# Side-chain variants of a minibinder against a SUEL-type lectin domain

The target is the SUEL-type lectin domain of beta-galactosidase 13 from Arabidopsis thaliana.

Target sequence: DDVHLTANLKCSGTKKISAVEFASFGNPNGTCGNFTLGSCNAPVSKKVVEKYCLGKAECVIPVNKSTFEQDKKDSCPKVEKKLAVQVKCG

Starting binder sequence: GKKPPKWFLIRARFGKKGDRLFLAIRMEEVDPENPNAPLEVYLKVYENGDIEVEIYGTLEQAEAVLEAIAKAAAQ

Computed backbone of the complex, before any changes:
């Protein structure tokens, strides 16, 4: 069974998420402000985060394989998966 | 009796710079130290204002902590 963790992003004031500037589910590198893709990246990562967040003041992102791999075979089964996201509020 | 919930280690880092928000989050299922292990939350605030949290607990506990941090960061 897929375990579901959710994470929130919330823009301050009346701003909304106007762009998803980086999104990767897999093994992205770097820290906040300096994210880069790793060797493992779900190809739909950006579109998934856009679905949950674009145009919203607050979004709730499911952090799990079923959401980001969309029933595709996990090509990186031994890689510890994480989610890295950078959005712009505006 | 109640089935014990699964126990997780969650590591998350939140950042904000100008109009940009950043999130890095991962989780792994772990065994608790004992059947009655308490929720553990370790928080670090970086000089640049980033917040990093490490949570040992159930998924429900971790989501509550992460939601609270995200709301506080929006202030």
């Amino acid at each position: 069974d897929d375990v579901h963790l959710t994470a929130n992003l919330k823009c301050s004031g009346t701003k909304k998420i106007s762009a998803v500037e980086f999104a990767s589910f897999g093994n992205p590198n770097g820290t906040c402000g300096n994210f880069t893709l790793g060797s493992c990246n779900a190809p739909v990562s950006k579109k998934v985060v856009e679905k949950y967040c674009l145009g919203k003041a607050e979004c709730v992102i499911p952090v799990n394989k079923s959401t980001f791999e969309q029933d595709k075979k996990d090509s990186c089964p031994k890689v510890e998966k994480k989610l890295a996201v950078q959005v712009k509020c505006g | 009796g109640k089935k014990p919930p699964k126990w997780f280690l969650i590591r998350a880092r939140f950042g904000k710079k100008g109009d940009r928000l950043f999130l890095a989050i991962r989780m792994e299922e772990v065994d608790p130290e004992n059947p009655n292990a308490p929720l553990e939350v370790y928080l670090k605030v970086y000089e640049n204002g980033d917040i990093e949290v490490e949570i040992y607990g159930t998924l429900e506990q971790a989501e509550a902590v992460l939601e609270a941090i995200a709301k506080a960061a929006a202030q």

All structures and binding effects described here are computed, not measured.

## 1. F14Y+R20H+A74H

In the starting binder, the first baseline, F14 on strand 1 grazes target N8 and C32. R20 on strand 2 forms a salt bridge with target E21 near the like-charged K88, and A74 on the helix touches target K10.

The design ranks about level, so the baseline stays. H20 hydrogen-bonds to target E21, H74 bonds to target N8 and K10, and Y14 remains peripheral. The new bonds may offset the lost salt bridge.

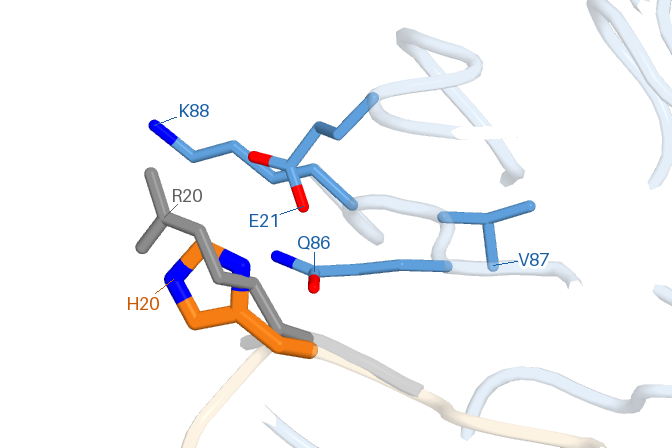
R20H, with the old side chain in gray, the new in orange, and target E21, Q86, V87 and K88 in blue. These views use one predicted model apiece and draw its polar contacts as dashes; some don't hold up in repeat predictions, and the text doesn't count them.

## 2. F22A+A24V

On binder strand 2, F22 lies against target C32, G33, F35 and Q86, while A24 touches F35.

Predicted affinity increases, and this design becomes the baseline. A22 retains the ring's partners except G33, and V24 adds target A84. Valine suits a strand and may fill this surface better, though neither change is tested alone.

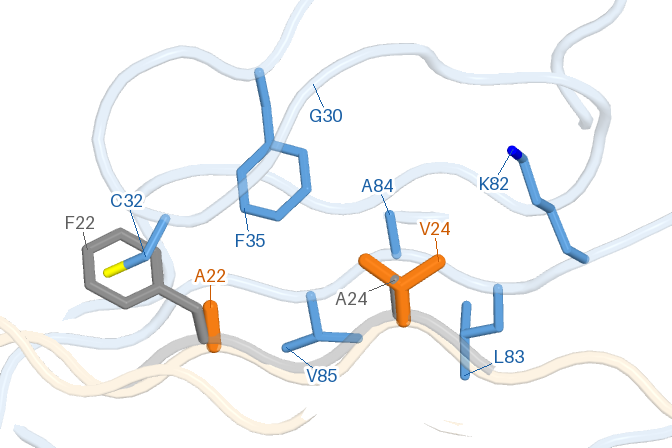
F22A+A24V beside target C32, F35 and A84.

## 3. I25H+M27Y

Further along the strand, I25 contacts target L5, A7 and V63 and shares a backbone hydrogen bond with L83. Binder M27 rests on target L5.

Predicted binding is essentially unchanged, and neither change is kept. H25 preserves the isoleucine's contacts, while Y27 also reaches target V63 and bonds to its backbone. A polar histidine in nonpolar surroundings may cancel a gain from tyrosine.

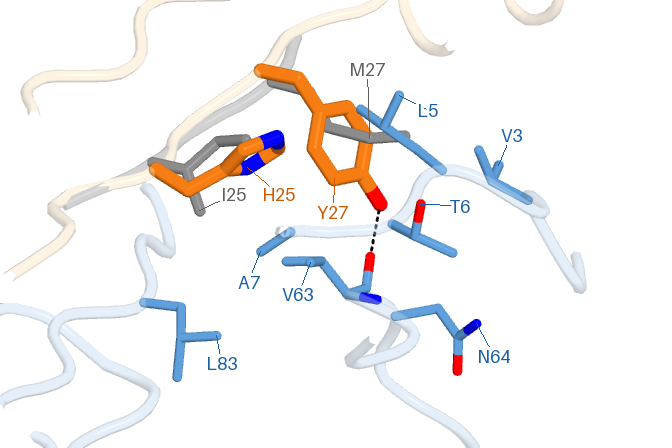
I25H+M27Y with target L5, A7, V63 and L83.

## 4. I10W

I10, on binder strand 1, sits against target L5.

The design underperforms in silico and is set aside. W10 only skims L5, and binder F8 loses target V3. The indole is probably too bulky to settle where isoleucine fits.

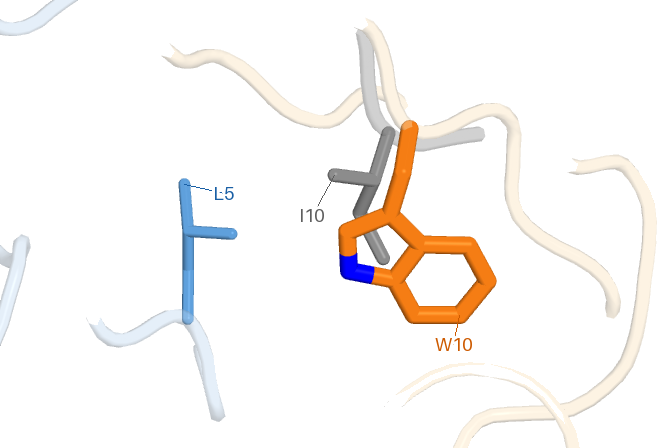
I10W next to target L5.

## 5. E63Q

Helix residue E63 touches target L5 and hydrogen-bonds to both the side chain and backbone of T6.

This design ranks slightly higher and is carried forward. Q63 keeps those interactions and fits more closely against T6. A neutral amide, able to donate and accept hydrogen bonds, may be easier to bury here than a carboxylate.

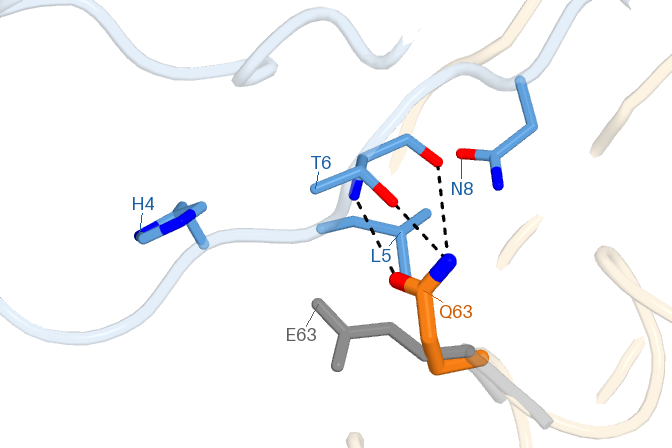
E63Q with target H4, L5, T6 and N8.

## 6. V24E+R26K+N34S

On strand 2, V24 contacts target F35 and A84, and R26 lies along target K82. Binder loop residue N34 has no lasting target contact.

The variant is predicted to bind more weakly, leaving the baseline in place. E24 and K26 form salt bridges with target K82 and E80, respectively, and S34 stays unengaged. Placing a charge against the nonpolar F35 and A84 may cost more than these bridges return.

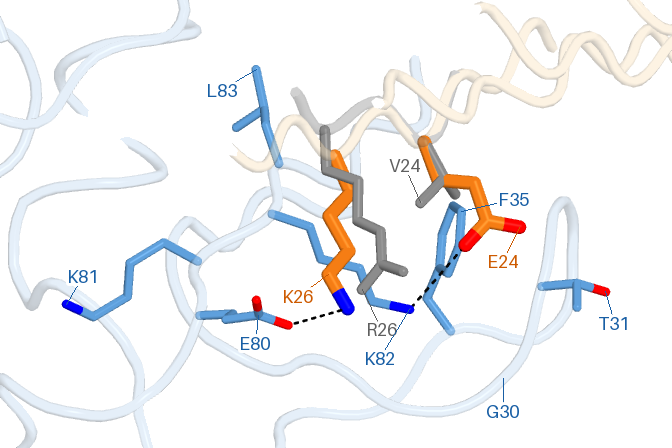
V24E+R26K near target F35, E80 and K82.

## 7. V24A+R26S+E28D

Binder V24 covers target F35 and A84, R26 meets target K82, and their strand neighbor E28 lies near the like-charged target E80.

Together the changes are expected to hurt, and none is retained. A24 loses F35, S26 hydrogen-bonds to E80, and D28 remains beside that acid. Reduced nonpolar coverage is a plausible cause, but the effects cannot be separated.

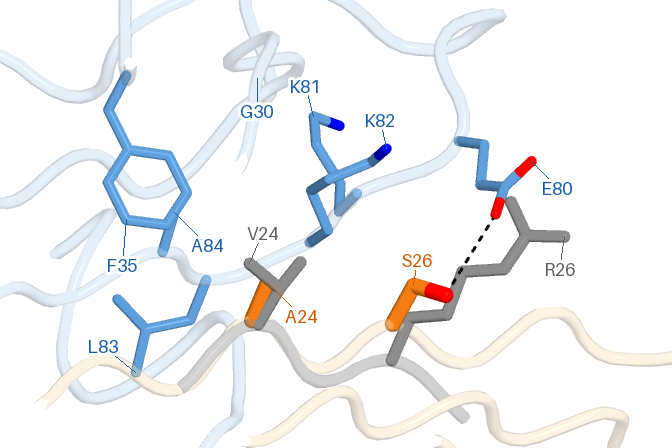
V24A+R26S with target F35, E80, K82 and A84.

## 8. K17R+M27Y+K71E

K17 on strand 1 brushes target C32, M27 on strand 2 contacts target L5, and K71 on the helix has no stable partner on the target.

The design outperforms the baseline in silico and replaces it. R17 settles against C32, Y27 again bonds to the backbone of target V63, and E71 forms a salt bridge with target K10. Each could contribute, with the charge reversal plausibly suiting the nearby lysine.

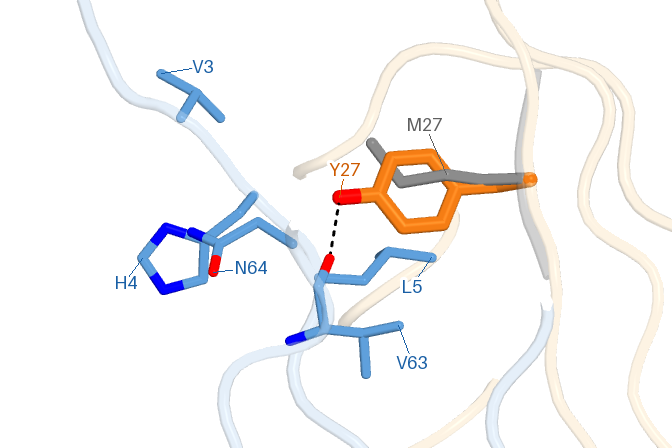
M27Y beside target V3, L5 and V63.

## 9. R20S+I25H

On strand 2, R20 pairs with target E21 and touches C32 and Q86. Binder I25 meets target V63 and bonds to the backbone of L83.

Predicted affinity decreases, so the baseline stands. S20 trades the salt bridge for a hydrogen bond and loses C32, while H25 adds target A7. Both the lost charge pair and histidine's polarity may be responsible.

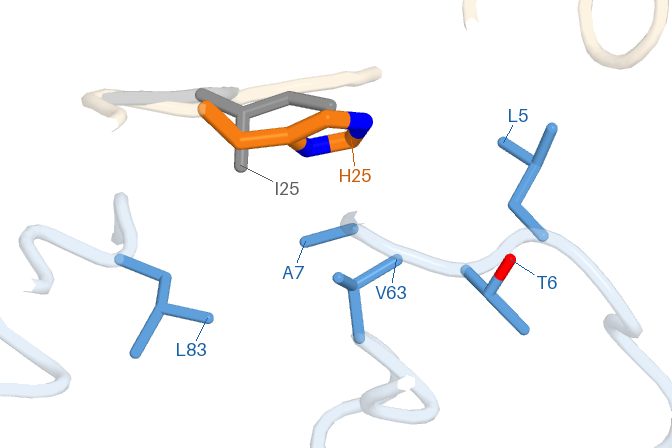
I25H among target L5, A7, V63 and L83.

## 10. R13G+L66V+A70T

R13 on strand 1 touches target T31. On the helix, L66 contacts target L5 and A70 contacts target N8.

The design ranks far lower and is dropped. G13 loses its contact and V66 no longer reaches L5, although T70 gains a bond to the N8 backbone. Lost packing may combine with a less stable fold, since glycine tends to weaken strands and beta-branched residues tend to weaken helices.

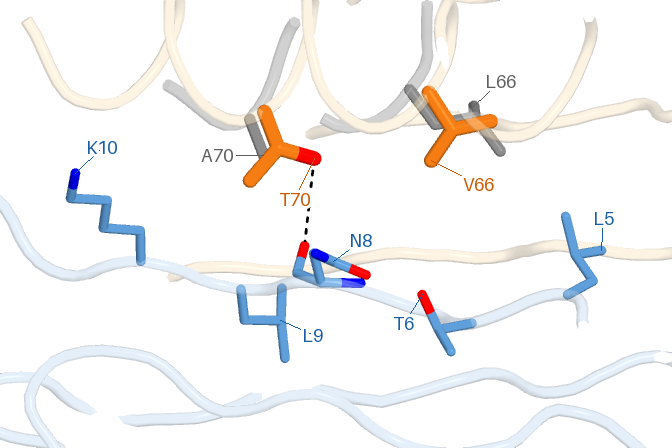
L66V+A70T with target L5, T6 and N8.

## 11. V24E+I25L

Binder V24 rests against target F35 and A84, while the adjacent I25 faces target V63.

Binding is predicted to be slightly weaker, and the baseline is kept. E24 bridges to target K82 and hydrogen-bonds to T31, while L25 exchanges V63 for target L5 and A7. As in design 6, polar contacts may not repay the cost of a charge beside F35.

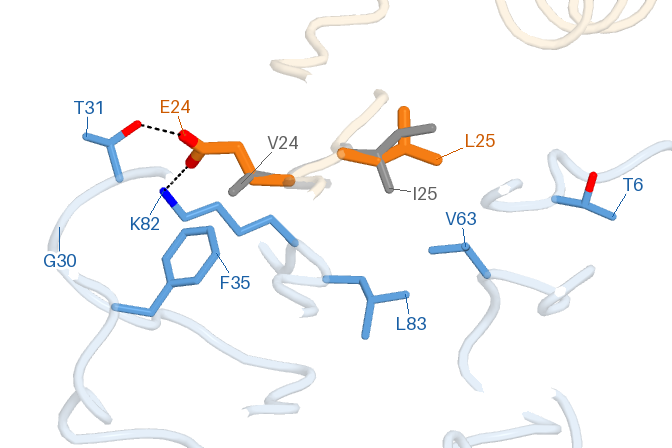
V24E+I25L near target T31, F35, V63 and K82.

## 12. R26E

R26 on strand 2 lies against target K82 despite their shared positive charge.

The reversal is expected to hurt slightly and is not adopted. E26 still touches K82 but forms no salt bridge. The nearby target E80, which pairs with arginine or lysine at this position in some models, may disfavor an acid.

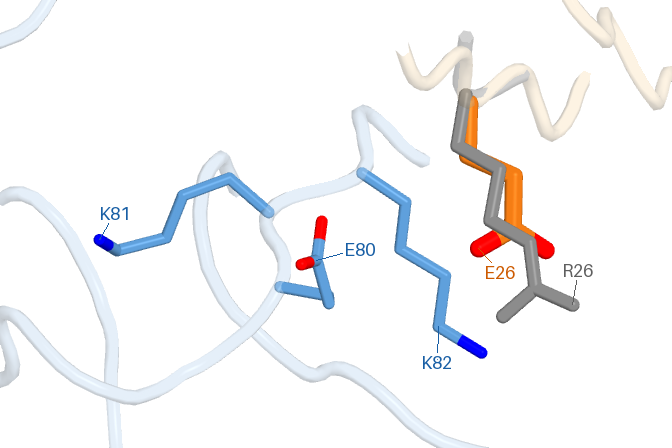
R26E beside target E80, K81 and K82.

## 13. I10W+A62M+L66V

These binder positions surround target L5: I10 contacts it from strand 1 and L66 from the helix, where A62 only just reaches it.

Predicted affinity decreases sharply, and the baseline holds. W10 and M62 both contact L5, but V66 withdraws from it, and binder L21 loses target L9 and K10. Crowding may displace the binder. L66V also appears in design 10, which casts suspicion on it without isolating its effect.

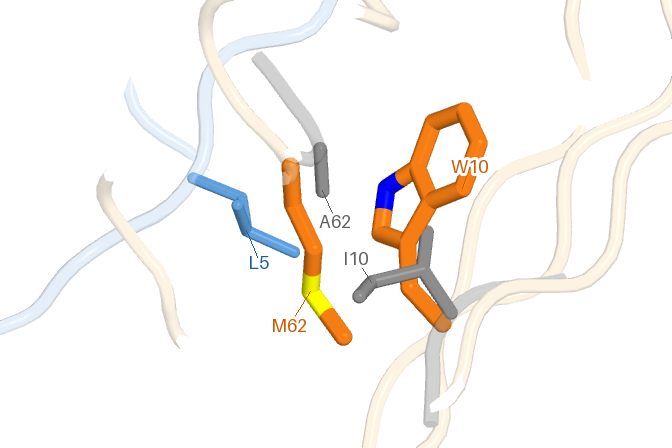
I10W+A62M around target L5.

## 14. A73L

A73, near the end of the binder helix, makes glancing contact with target S12.

The design ranks slightly higher and becomes the baseline. L73 is just as peripheral, so its contacts do not explain the gain.

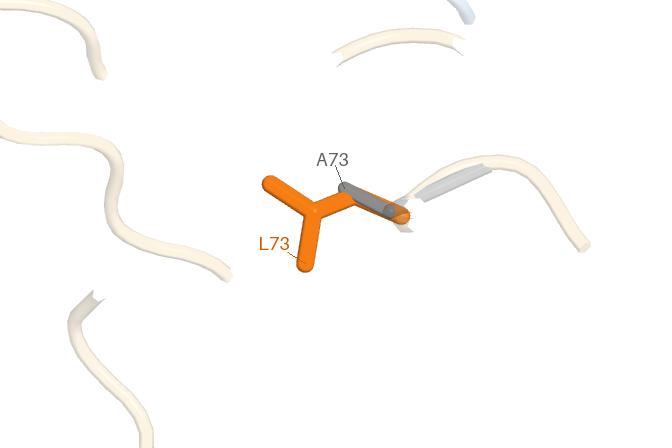
A73L, with no target residue near enough to be drawn.

## What the predictions favor

Design 14 is the best overall and ranks far above the start. It carries K17R+F22A+A24V+M27Y+E63Q+K71E+A73L.

Final binder sequence: GKKPPKWFLIRARFGKRGDRLALVIRYEEVDPENPNAPLEVYLKVYENGDIEVEIYGTLEQAQAVLEAIAEALAQ

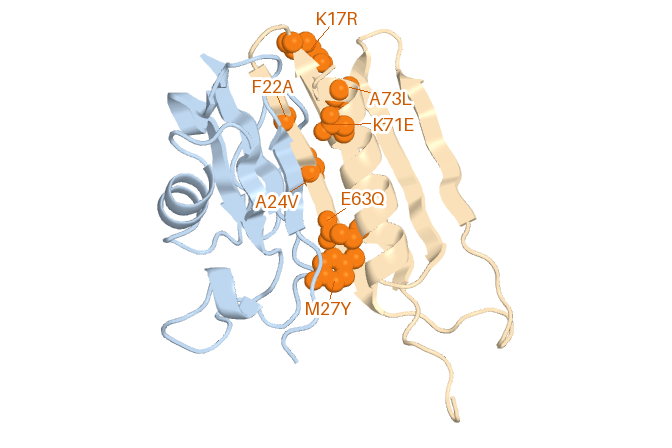
The final complex, with the target in pale blue, the binder in pale orange and side chains that differ from the start as orange spheres.

The modelled interface rests on strand pairing, with the backbones of binder D19, L21, L23 and I25 bonded to target C89, V87, V85 and L83. Along this strand, the predictions favor nonpolar side chains, including alanine at 22 together with valine at 24 over target F35. Around target L5, they favor aliphatic residues at binder positions 10, 59 and 66, alongside a tyrosine at 27 that reaches the target backbone. A neutral amide is slightly preferred at 63, opposite target T6.

Complementary charges border these contacts: binder D19, R20, R26 and E71 pair with target K15, E21, E80 and K10, respectively.

The predictions argue against tryptophan at 10 and, mildly, glutamate at 26. Evidence from combined changes also counts against glutamate at 24, glycine at 13, serine at 20, histidine at 25 and valine at 66. Added salt bridges or hydrogen bonds do not reliably raise predicted affinity when they come at the expense of well-fitted nonpolar contacts.